Antibody substitutions against a thiamine-binding protein

The target was the thiamine-binding protein domain-containing protein from Bacillaceae.

Target sequence: MSTVLAGIQLLPNLKEDHTGGMIDHSLQLVEKSGLRYEVGPLETVVEGDLDSVMSLIQSIQEDAIQTGADELLSHVKIHYRKDGVSFEDKK

Starting antibody Fv, with heavy and light chains each numbered sequentially: VH: EVQLVQSGAEVKKPGESLKISCKGSGYKFTSYIIGWVRQMPGKGLEWMGMIMVNSGLIRYSPSFQGQVTISADKSITTAYLQWSSLKASDTAMYYCARIGYGGDDEYFSPWGQGTLVTVSS VL: DIVMTQTPLSSPVTLGQPASISCRSSQSILGVVGINYLSWLQQRPGQPPRLLIYKASNRASGVPDRFSGSGAGTDFTLKISRVEAEDVGVYYCMQDTRAPVTFGGGTKVEIK

Modelled complex:
């Protein structure tokens, strides 16, 4: 199994009072993707096969630029295990 | 005008392959999701799956996973639904629909006109 | 999968009278940003589905104001304030908050 967990944090280059709408739009994309996810205080974690997770990250970044960010710093952490890793594996 | 135009009706035999199309126009194709919906004769609507066109992320309904392939070609603003080996139970009307994401956009889902697929011996 | 249950299954209505269709989800469809991604579709005989209402209460472009949607969480309603002959067809609720997208079983509106 090649299920991964990916922690995703977006740092858009916007005024702080505008970043909430951008973050909400990105969360809606994660929600619409159908991948399992958890929203945390520092990042959103998604679970899926590697190809789907990487595609979602691409969609989120392209969407953020299209919705108004001039630049975007993305912090992505991927827990990749040969036999897979899931939310149930995190205790 | 925002439109989704589907390919024409198909009459097929079991075991044959088929690829049907859904061409979007009048909007930015890469900014939306294209979803596929089956309606069996006399029945309701069933979600088959979708593609996020900007990245190619594809998600299938569990009932259709492994049964069909969803794809898109951004260069001709077209999404596809295809079978490698049709069954008689695939006889149905197939719709594509545009699915929005984002809070400010009033543009929703035009539906395609439908593609009738008839599979019979 | 979230089950969407519509009632009634059939709604014969006198012209000019109101109609009300209920849609209930097996679990909350309130999304991560506080939006209920609940849509109402109309399918006239022989036609593709047409979007009437999105996000539970927003009327789609070109939809007459006799159509209104309400509700949140698990309990949603479509109302037609005065049914016209062109309103004959099958109405579906649909959620796309949680994958996979699921539809209600449909409600047939017809003139009696």
């Amino acid at each position: 199994m090649s299920t991964v967990l990916a922690g995703i944090q977006l740092l858009p280059n916007l005024k702080e009072d505008h970043t909430g709408g951008m973050i909400d739009h990105s969360l809606q994309l994660v929600e619409k993707s159908g991948l399992r996810y958890e929203v945390g205080p520092l990042e959103t974690v998604v679970e899926g096969d590697l190809d789907s997770v990487m595609s979602l990250i691409q969609s989120i970044q392209e969407d953020a630029i299209q919705t108004g960010a001039d630049e975007l710093l993305s912090h992505v952490k991927i827990h990749y295990r040969k036999d897979g890793v899931s939310f149930e594996d995190k205790k | 005008e925002v439109q989704l135009v589907q390919s024409g009706a198909e009459v097929k035999k079991p075991g044959e392959s088929l690829k049907i199309s859904c061409k979007g126009s009048g909007y930015k194709f890469t900014s939306y999701i294209i979803g596929w919906v089956r309606q069996m004769p006399g029945k309701g609507l069933e979600w088959m799956g979708m593609i996020m066109v900007n990245s190619g992320l594809i998600r299938y309904s569990p009932s259709f996973q492994g049964q069909v392939t969803i794809s898109a070609d951004k260069s001709i603003t077209t999404a596809y639904l295809q079978w490698s080996s049709l069954k008689a139970s695939d006889t149905a009307m197939y719709y594509c629909a545009r699915i929005g994401y984002g809070g400010d956009d009033e543009y929703f889902s035009p539906w395609g006109q439908g593609t009738l697929v008839t599979v019979s011996s | 999968d979230i089950v969407m249950t519509q009632t009634p299954l059939s709604s014969p209505v006198t012209l000019g009278q109101p109609a009300s269709i209920s849609c209930r989800s097996s679990q909350s469809i309130l999304g991560v940003v506080g939006i209920n991604y609940l849509s109402w579709l109309q399918q006239r005989p022989g036609q593709p589905p047409r979007l009437l209402i999105y996000k539970a209460s927003n009327r789609a472009s070109g939809v007459p104001d006799r159509f209104s949607g309400s509700g949140a969480g698990t309990d949603f309603t479509l109302k037609i304030s005065r049914v016209e002959a062109e309103d004959v067809g099958v109405y579906y609720c649909m959620q796309d908050t949680r994958a996979p997208v699921t539809f209600g079983g449909g409600t047939k509106v017809e003139i009696k």

Every structure and every effect on binding described here came from computation, not experiment.

The first candidate carried heavy Gly100Thr and Tyr101Asp. In their presence, predicted binding was greatly diminished, and the antibody could not be placed reliably on the target. In the starting design, heavy Tyr101 had rested against target His25, Leu29 and Lys32, while heavy Gly100 grazed Lys32. Trading a ring for a small charged group probably cost packing, though either substitution could have been responsible. The starting design remained the template, the best design so far.

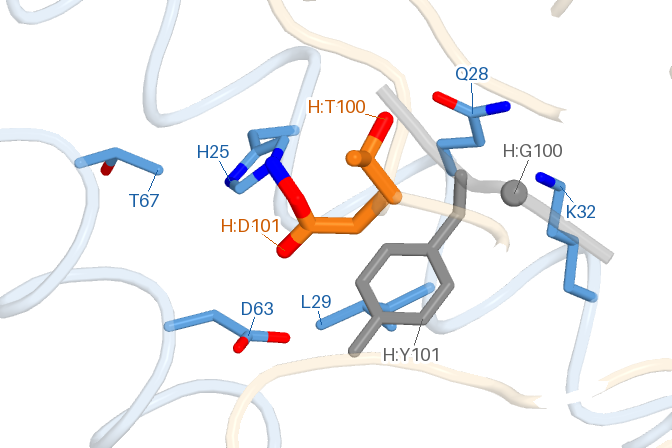
Heavy Tyr101Asp and Gly100Thr are shown near target His25, Leu29 and Lys32, with old side chains in gray, new ones in orange and target residues in blue. Throughout, dashed lines are the polar contacts of just the one model drawn; the text counts only contacts that most of the models share.

The second candidate combined heavy Ile33Asp and Ser55Asn. Due to this pair, the modelled interaction was severely undermined, leaving no dependable complex. Heavy Ile33 had only brushed target Lys32, but heavy Ser55 had hydrogen-bonded to target Ser59 and the backbone of target Ser55. The larger asparagine may have fitted poorly so close to the helix, although it was not tested alone.

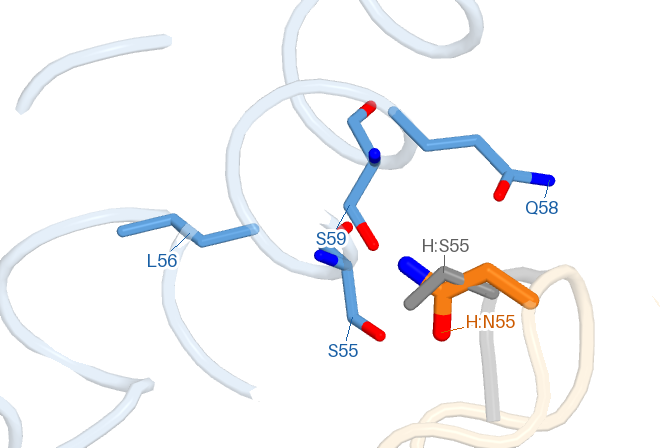
Heavy Ser55Asn is laid onto the template's pose beside target Ser55, Gln58 and Ser59.

Light Gly31Asp, the third candidate, appeared to impair predicted binding sharply. The glycine had made only glancing contact with target Glu31, and the variant had no convincing placement. Aspartate could have repelled that glutamate, or the loop may have needed the flexibility of glycine.

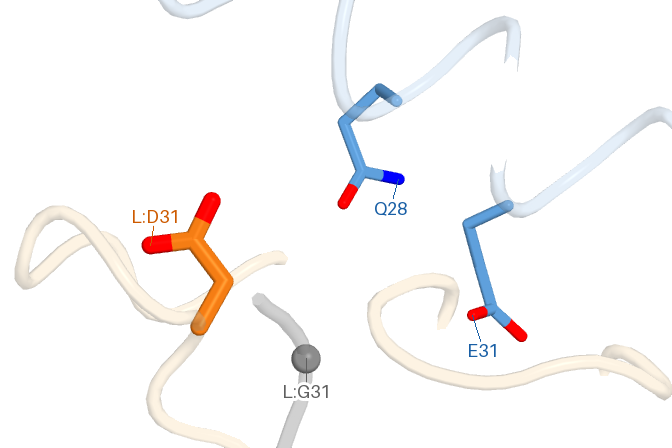
Light Gly31Asp is shown with target Gln28 and Glu31.

When the template was edited by heavy Leu57Phe, it was predicted to bind more strongly. In CDR-H2, the leucine had lain against target Ser33, Ser52, Ser55 and Leu56. Phenylalanine kept these partners and also reached target Leu35, suggesting that its broad ring filled this partly hydrophobic patch better. Nearby, heavy Met52 gained contact with target Leu56, while heavy Arg59 lost a hydrogen bond to the backbone of target Ser33. This candidate became the template.

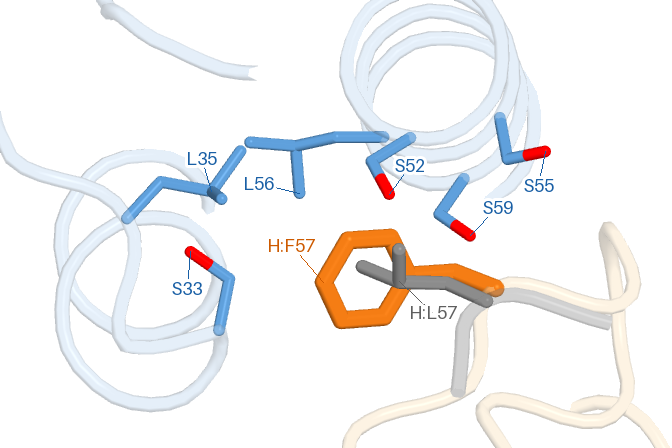
Heavy Leu57Phe is shown among target Ser33, Leu35, Ser52, Ser55 and Leu56.

Heavy Ser31Phe, heavy Tyr101Trp and light Thr97Leu, when placed in the template, seemed highly unfavorable to predicted binding. Heavy Ser31 had hydrogen-bonded to target Gln66, and heavy Tyr101 to target His25 and Asp63, while light Thr97 skimmed target Glu31 and Lys32. Enlarging all three side chains may have crowded the interface, but without a trustworthy structure none could be singled out.

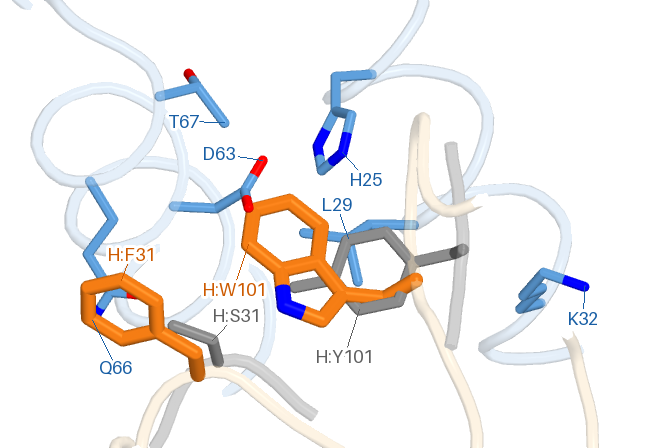
Heavy Tyr101Trp and Ser31Phe are laid onto the template's pose near target His25, Leu29, Asp63 and Gln66.

When heavy Gly102Leu and light Asp96Glu were applied, computed binding went down steeply, and no reliable arrangement emerged. Light Asp96 had held target Lys32 through a salt bridge and a backbone hydrogen bond. Glutamate kept the charge, but its extra length may have spoiled the geometry. Leucine may also have lacked room where heavy Gly102 had just reached target His25 and Gln28.

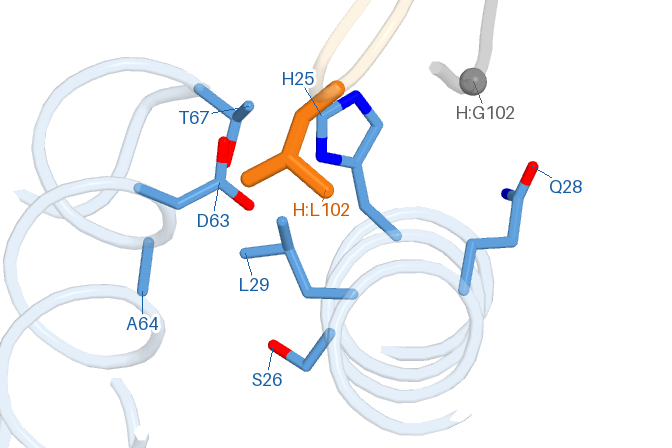
Heavy Gly102Leu is laid onto the template's pose near target His25, Gln28 and Leu29.

In the presence of light Arg98Phe, predicted binding appeared diminished. The CDR-L3 arginine had formed a salt bridge with target Glu31, whereas phenylalanine merely leaned on that residue. A nonpolar ring was probably a poor replacement for a complementary charge, and the template kept its arginine.

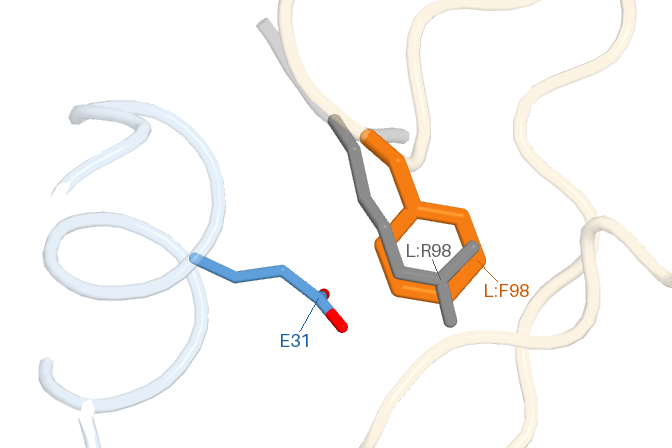
Light Arg98Phe is shown beside target Glu31.

The eighth candidate joined heavy Phe57Ser, heavy Tyr101Trp and light Asp96Glu. Due to these substitutions, the computed interaction was badly undermined, and the binding mode became uncertain. Serine removed the ring that had covered target Leu35 and Leu56, and glutamate again altered a partner of target Lys32. Both were plausible causes, but their effects could not be separated from that of the tryptophan.

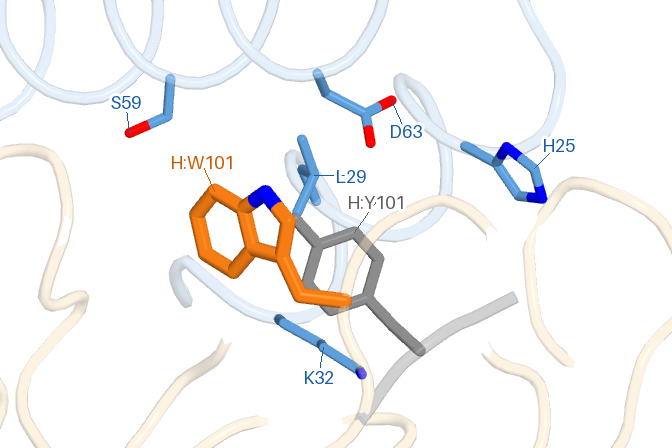
Heavy Tyr101Trp is shown with target His25, Leu29, Lys32 and Asp63.

Together, heavy Ile33Asp, heavy Gly100Tyr and light Val32Gln appeared to impair modelled binding. Heavy Asp33 found no lasting partner, and heavy Tyr100 only grazed target Thr67. Light Gln32 preserved the valine's contacts with target Leu27 and Glu31 and added target Tyr37. Meanwhile, heavy Tyr101 stopped packing against target Asp63, perhaps disturbed by its bulkier neighbor. The contacts offered no clear explanation, and the template was unchanged.

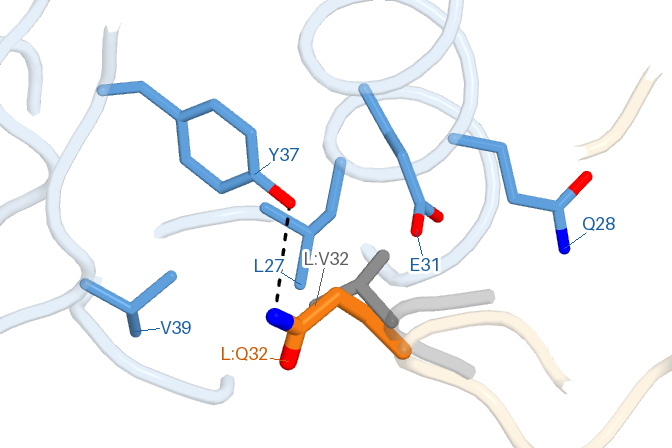
Light Val32Gln is shown near target Leu27, Glu31 and Tyr37.

Edited by heavy Tyr101Trp and light Val33Thr, the antibody was expected to bind more strongly. Tryptophan covered target His25, Leu29, Lys32 and Asp63 as tyrosine had, with a hydrogen bond to His25 but no longer to Asp63. Threonine, similar in shape to valine, stayed against target Asp24 and Gln28 and added a hydrogen bond to Gln28. The pair entered the template, even though the salt bridge from light Arg98 to target Glu31 was absent in this model. Neither substitution could take sole credit, but the earlier setbacks involving this tryptophan now seemed to depend on its companions.

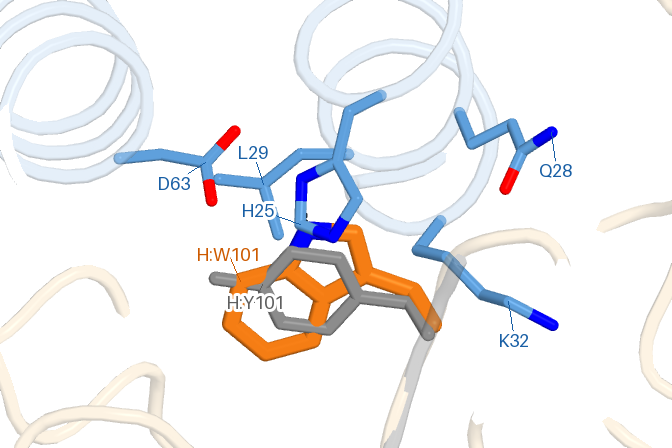
Heavy Tyr101Trp is shown among target His25, Gln28, Leu29, Lys32 and Asp63.

Placed in this template, heavy Phe29Tyr, Ser31Ile and Ile99Asp seemed highly favorable to predicted binding. Neither heavy Phe29 nor heavy Ile99 had touched the target consistently. Now heavy Tyr29 met target Gln66, and heavy Asp99 formed a salt bridge with target Lys32. Heavy Ile31 exchanged the serine's hydrogen bond for packing along target Glu62, Asp63 and Gln66, while heavy Thr30 took up a bond to Gln66. Further hydrogen bonds linked heavy Asn54 to target Glu62 and heavy Tyr107 to target Gln28. Wider coverage of the helix and another acidic partner for the lysine may both have helped. All three substitutions were carried forward.

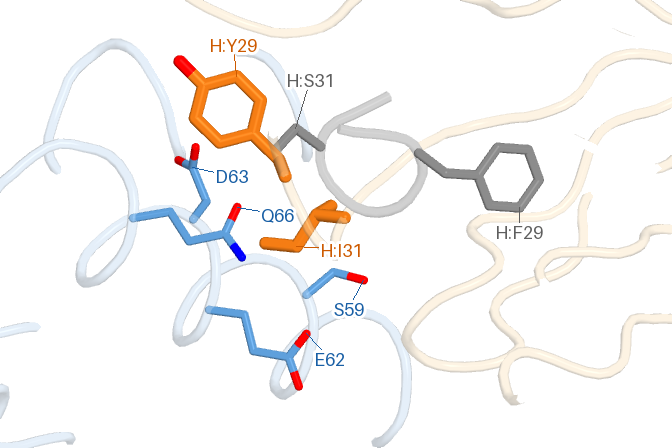
Heavy Ser31Ile and Phe29Tyr are shown with target Glu62, Asp63 and Gln66.

With heavy Met52Tyr and Gly100Tyr applied, computed binding went down. Heavy Met52 had touched target Leu56, and tyrosine extended this to Leu29, Ser33 and Ser59, with hydrogen bonds to the target backbone. Heavy Tyr100 settled against target Gln28 and Lys32. However, heavy Trp101 lost its packing against target His25, Leu29 and Asp63. The new rings apparently made their contacts at the expense of more valuable ones, and neither was kept.

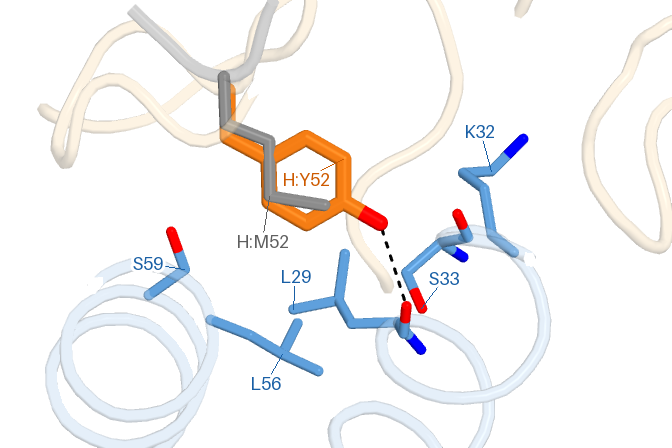
Heavy Met52Tyr is shown near target Leu29, Ser33, Leu56 and Ser59.

In the presence of heavy Asn54Thr, predicted binding appeared essentially unaffected. Asparagine had hydrogen-bonded to target Ser59 and Glu62, whereas threonine only brushed target Gln58 and Glu62. Those bonds may have been worth little in competition with water, or new packing of heavy Ser55 against target Ser59 may have compensated. The template retained asparagine.

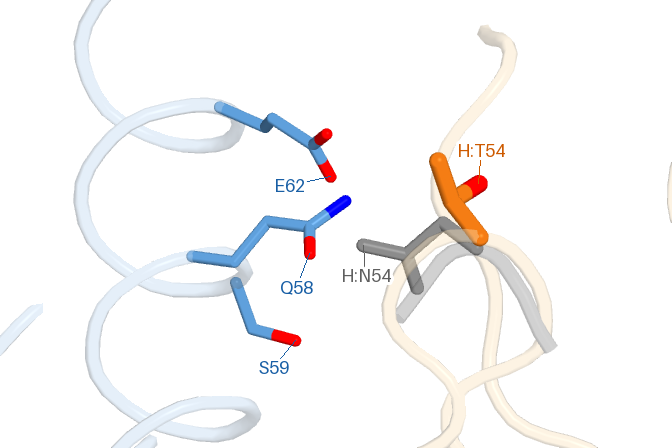
Heavy Asn54Thr is shown beside target Gln58, Ser59 and Glu62.

Next came heavy Ile58Pro and Asp99Ala. Due to this pair, the modelled interaction was greatly undermined, and no credible complex was found. Alanine removed the charge that had paired with target Lys32. Heavy Ile58 had scarcely reached target Ser52, but proline could have distorted the backbone next to heavy Phe57, so the lost salt bridge was only one possible cause.

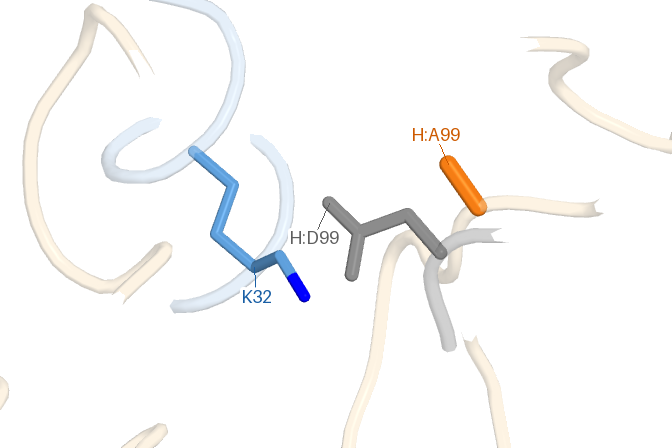
Heavy Asp99Ala is shown with target Lys32.

Light Tyr37Gln appeared to have little effect on computed binding. The tyrosine had rested on target Gln28, while glutamine made only marginal contact with target Lys32. Heavy Tyr107 lost its hydrogen bond to Gln28, but heavy Met52 regained target Leu29 and Ser33, possibly balancing the losses. The substitution was not adopted.

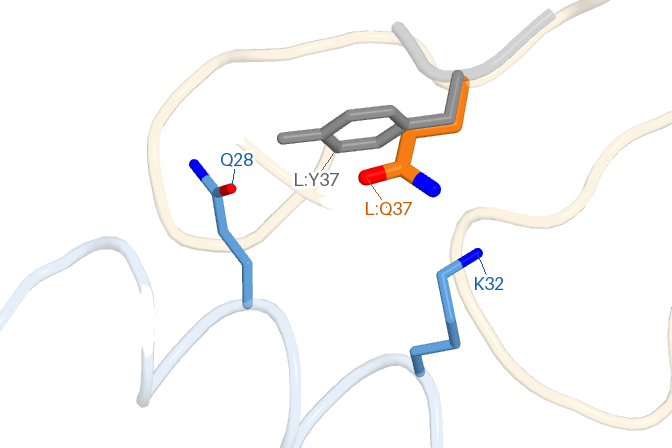
Light Tyr37Gln is shown near target Gln28 and Lys32.

When edited by light Asp96Trp, the template was predicted to bind less strongly. Tryptophan lay against target Lys32 but gave up the aspartate's salt bridge and backbone hydrogen bond. Heavy Gly102 and Tyr107 also lost their hydrogen bonds to target Gln28. The lysine seemed better served by a compact opposite charge than by a large ring.

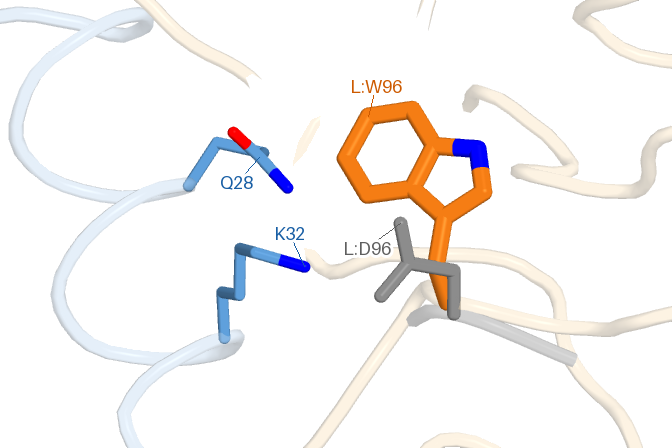
Light Asp96Trp is shown with target Gln28 and Lys32.

The best design overall was the eleventh candidate, which was predicted to bind far better than the starting antibody. It carried heavy Phe29Tyr, Ser31Ile, Leu57Phe, Ile99Asp and Tyr101Trp, together with light Val33Thr.

Final sequence: VH: EVQLVQSGAEVKKPGESLKISCKGSGYKYTIYIIGWVRQMPGKGLEWMGMIMVNSGFIRYSPSFQGQVTISADKSITTAYLQWSSLKASDTAMYYCARDGWGGDDEYFSPWGQGTLVTVSS VL: DIVMTQTPLSSPVTLGQPASISCRSSQSILGVTGINYLSWLQQRPGQPPRLLIYKASNRASGVPDRFSGSGAGTDFTLKISRVEAEDVGVYYCMQDTRAPVTFGGGTKVEIK

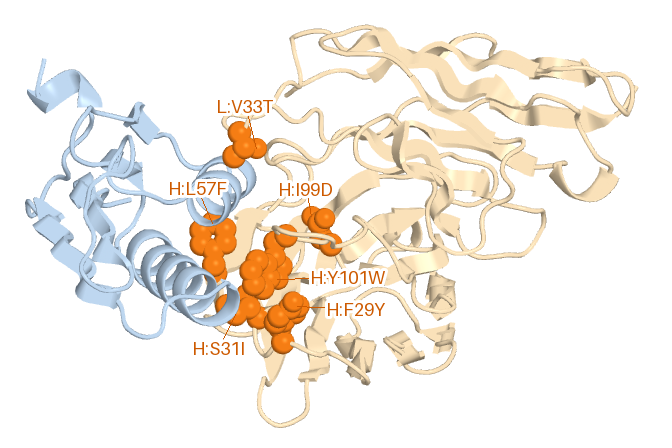
The whole final complex is shown with the target in pale blue, the antibody in pale orange and the side chains that differ from the start as orange spheres.

Against this target, the predictions favored matched charges around target Glu31 and Lys32: aspartates at light 96 and heavy 99 for the lysine, and arginine at light 98 for the glutamate, whose salt bridge was present in the final model. They also favored aromatic side chains on the partly hydrophobic patches, with heavy Phe57 over target Leu35 and Leu56 and heavy Trp101 over target His25, Leu29 and Asp63. Heavy Tyr29 and Ile31 extended the packing around target Gln66, and the small, polar light Thr33 sat against target Asp24 and Gln28. Of the retained substitutions, only heavy Leu57Phe was tested alone, so the others were supported as groups. Heavy 54 and light 37 each tolerated a different polar residue.

The predictions disfavored removing those charges or the rings at heavy 57 and 101, and placing an acid at light 31 near target Glu31. Every candidate that replaced a glycine at light 31, heavy 100 or heavy 102 fared worse, as did those with aspartate at heavy 33 or glutamate at light 96, though most carried other substitutions too. Added bulk seemed to help predicted binding where it extended the interface without displacing the aromatic packing already there.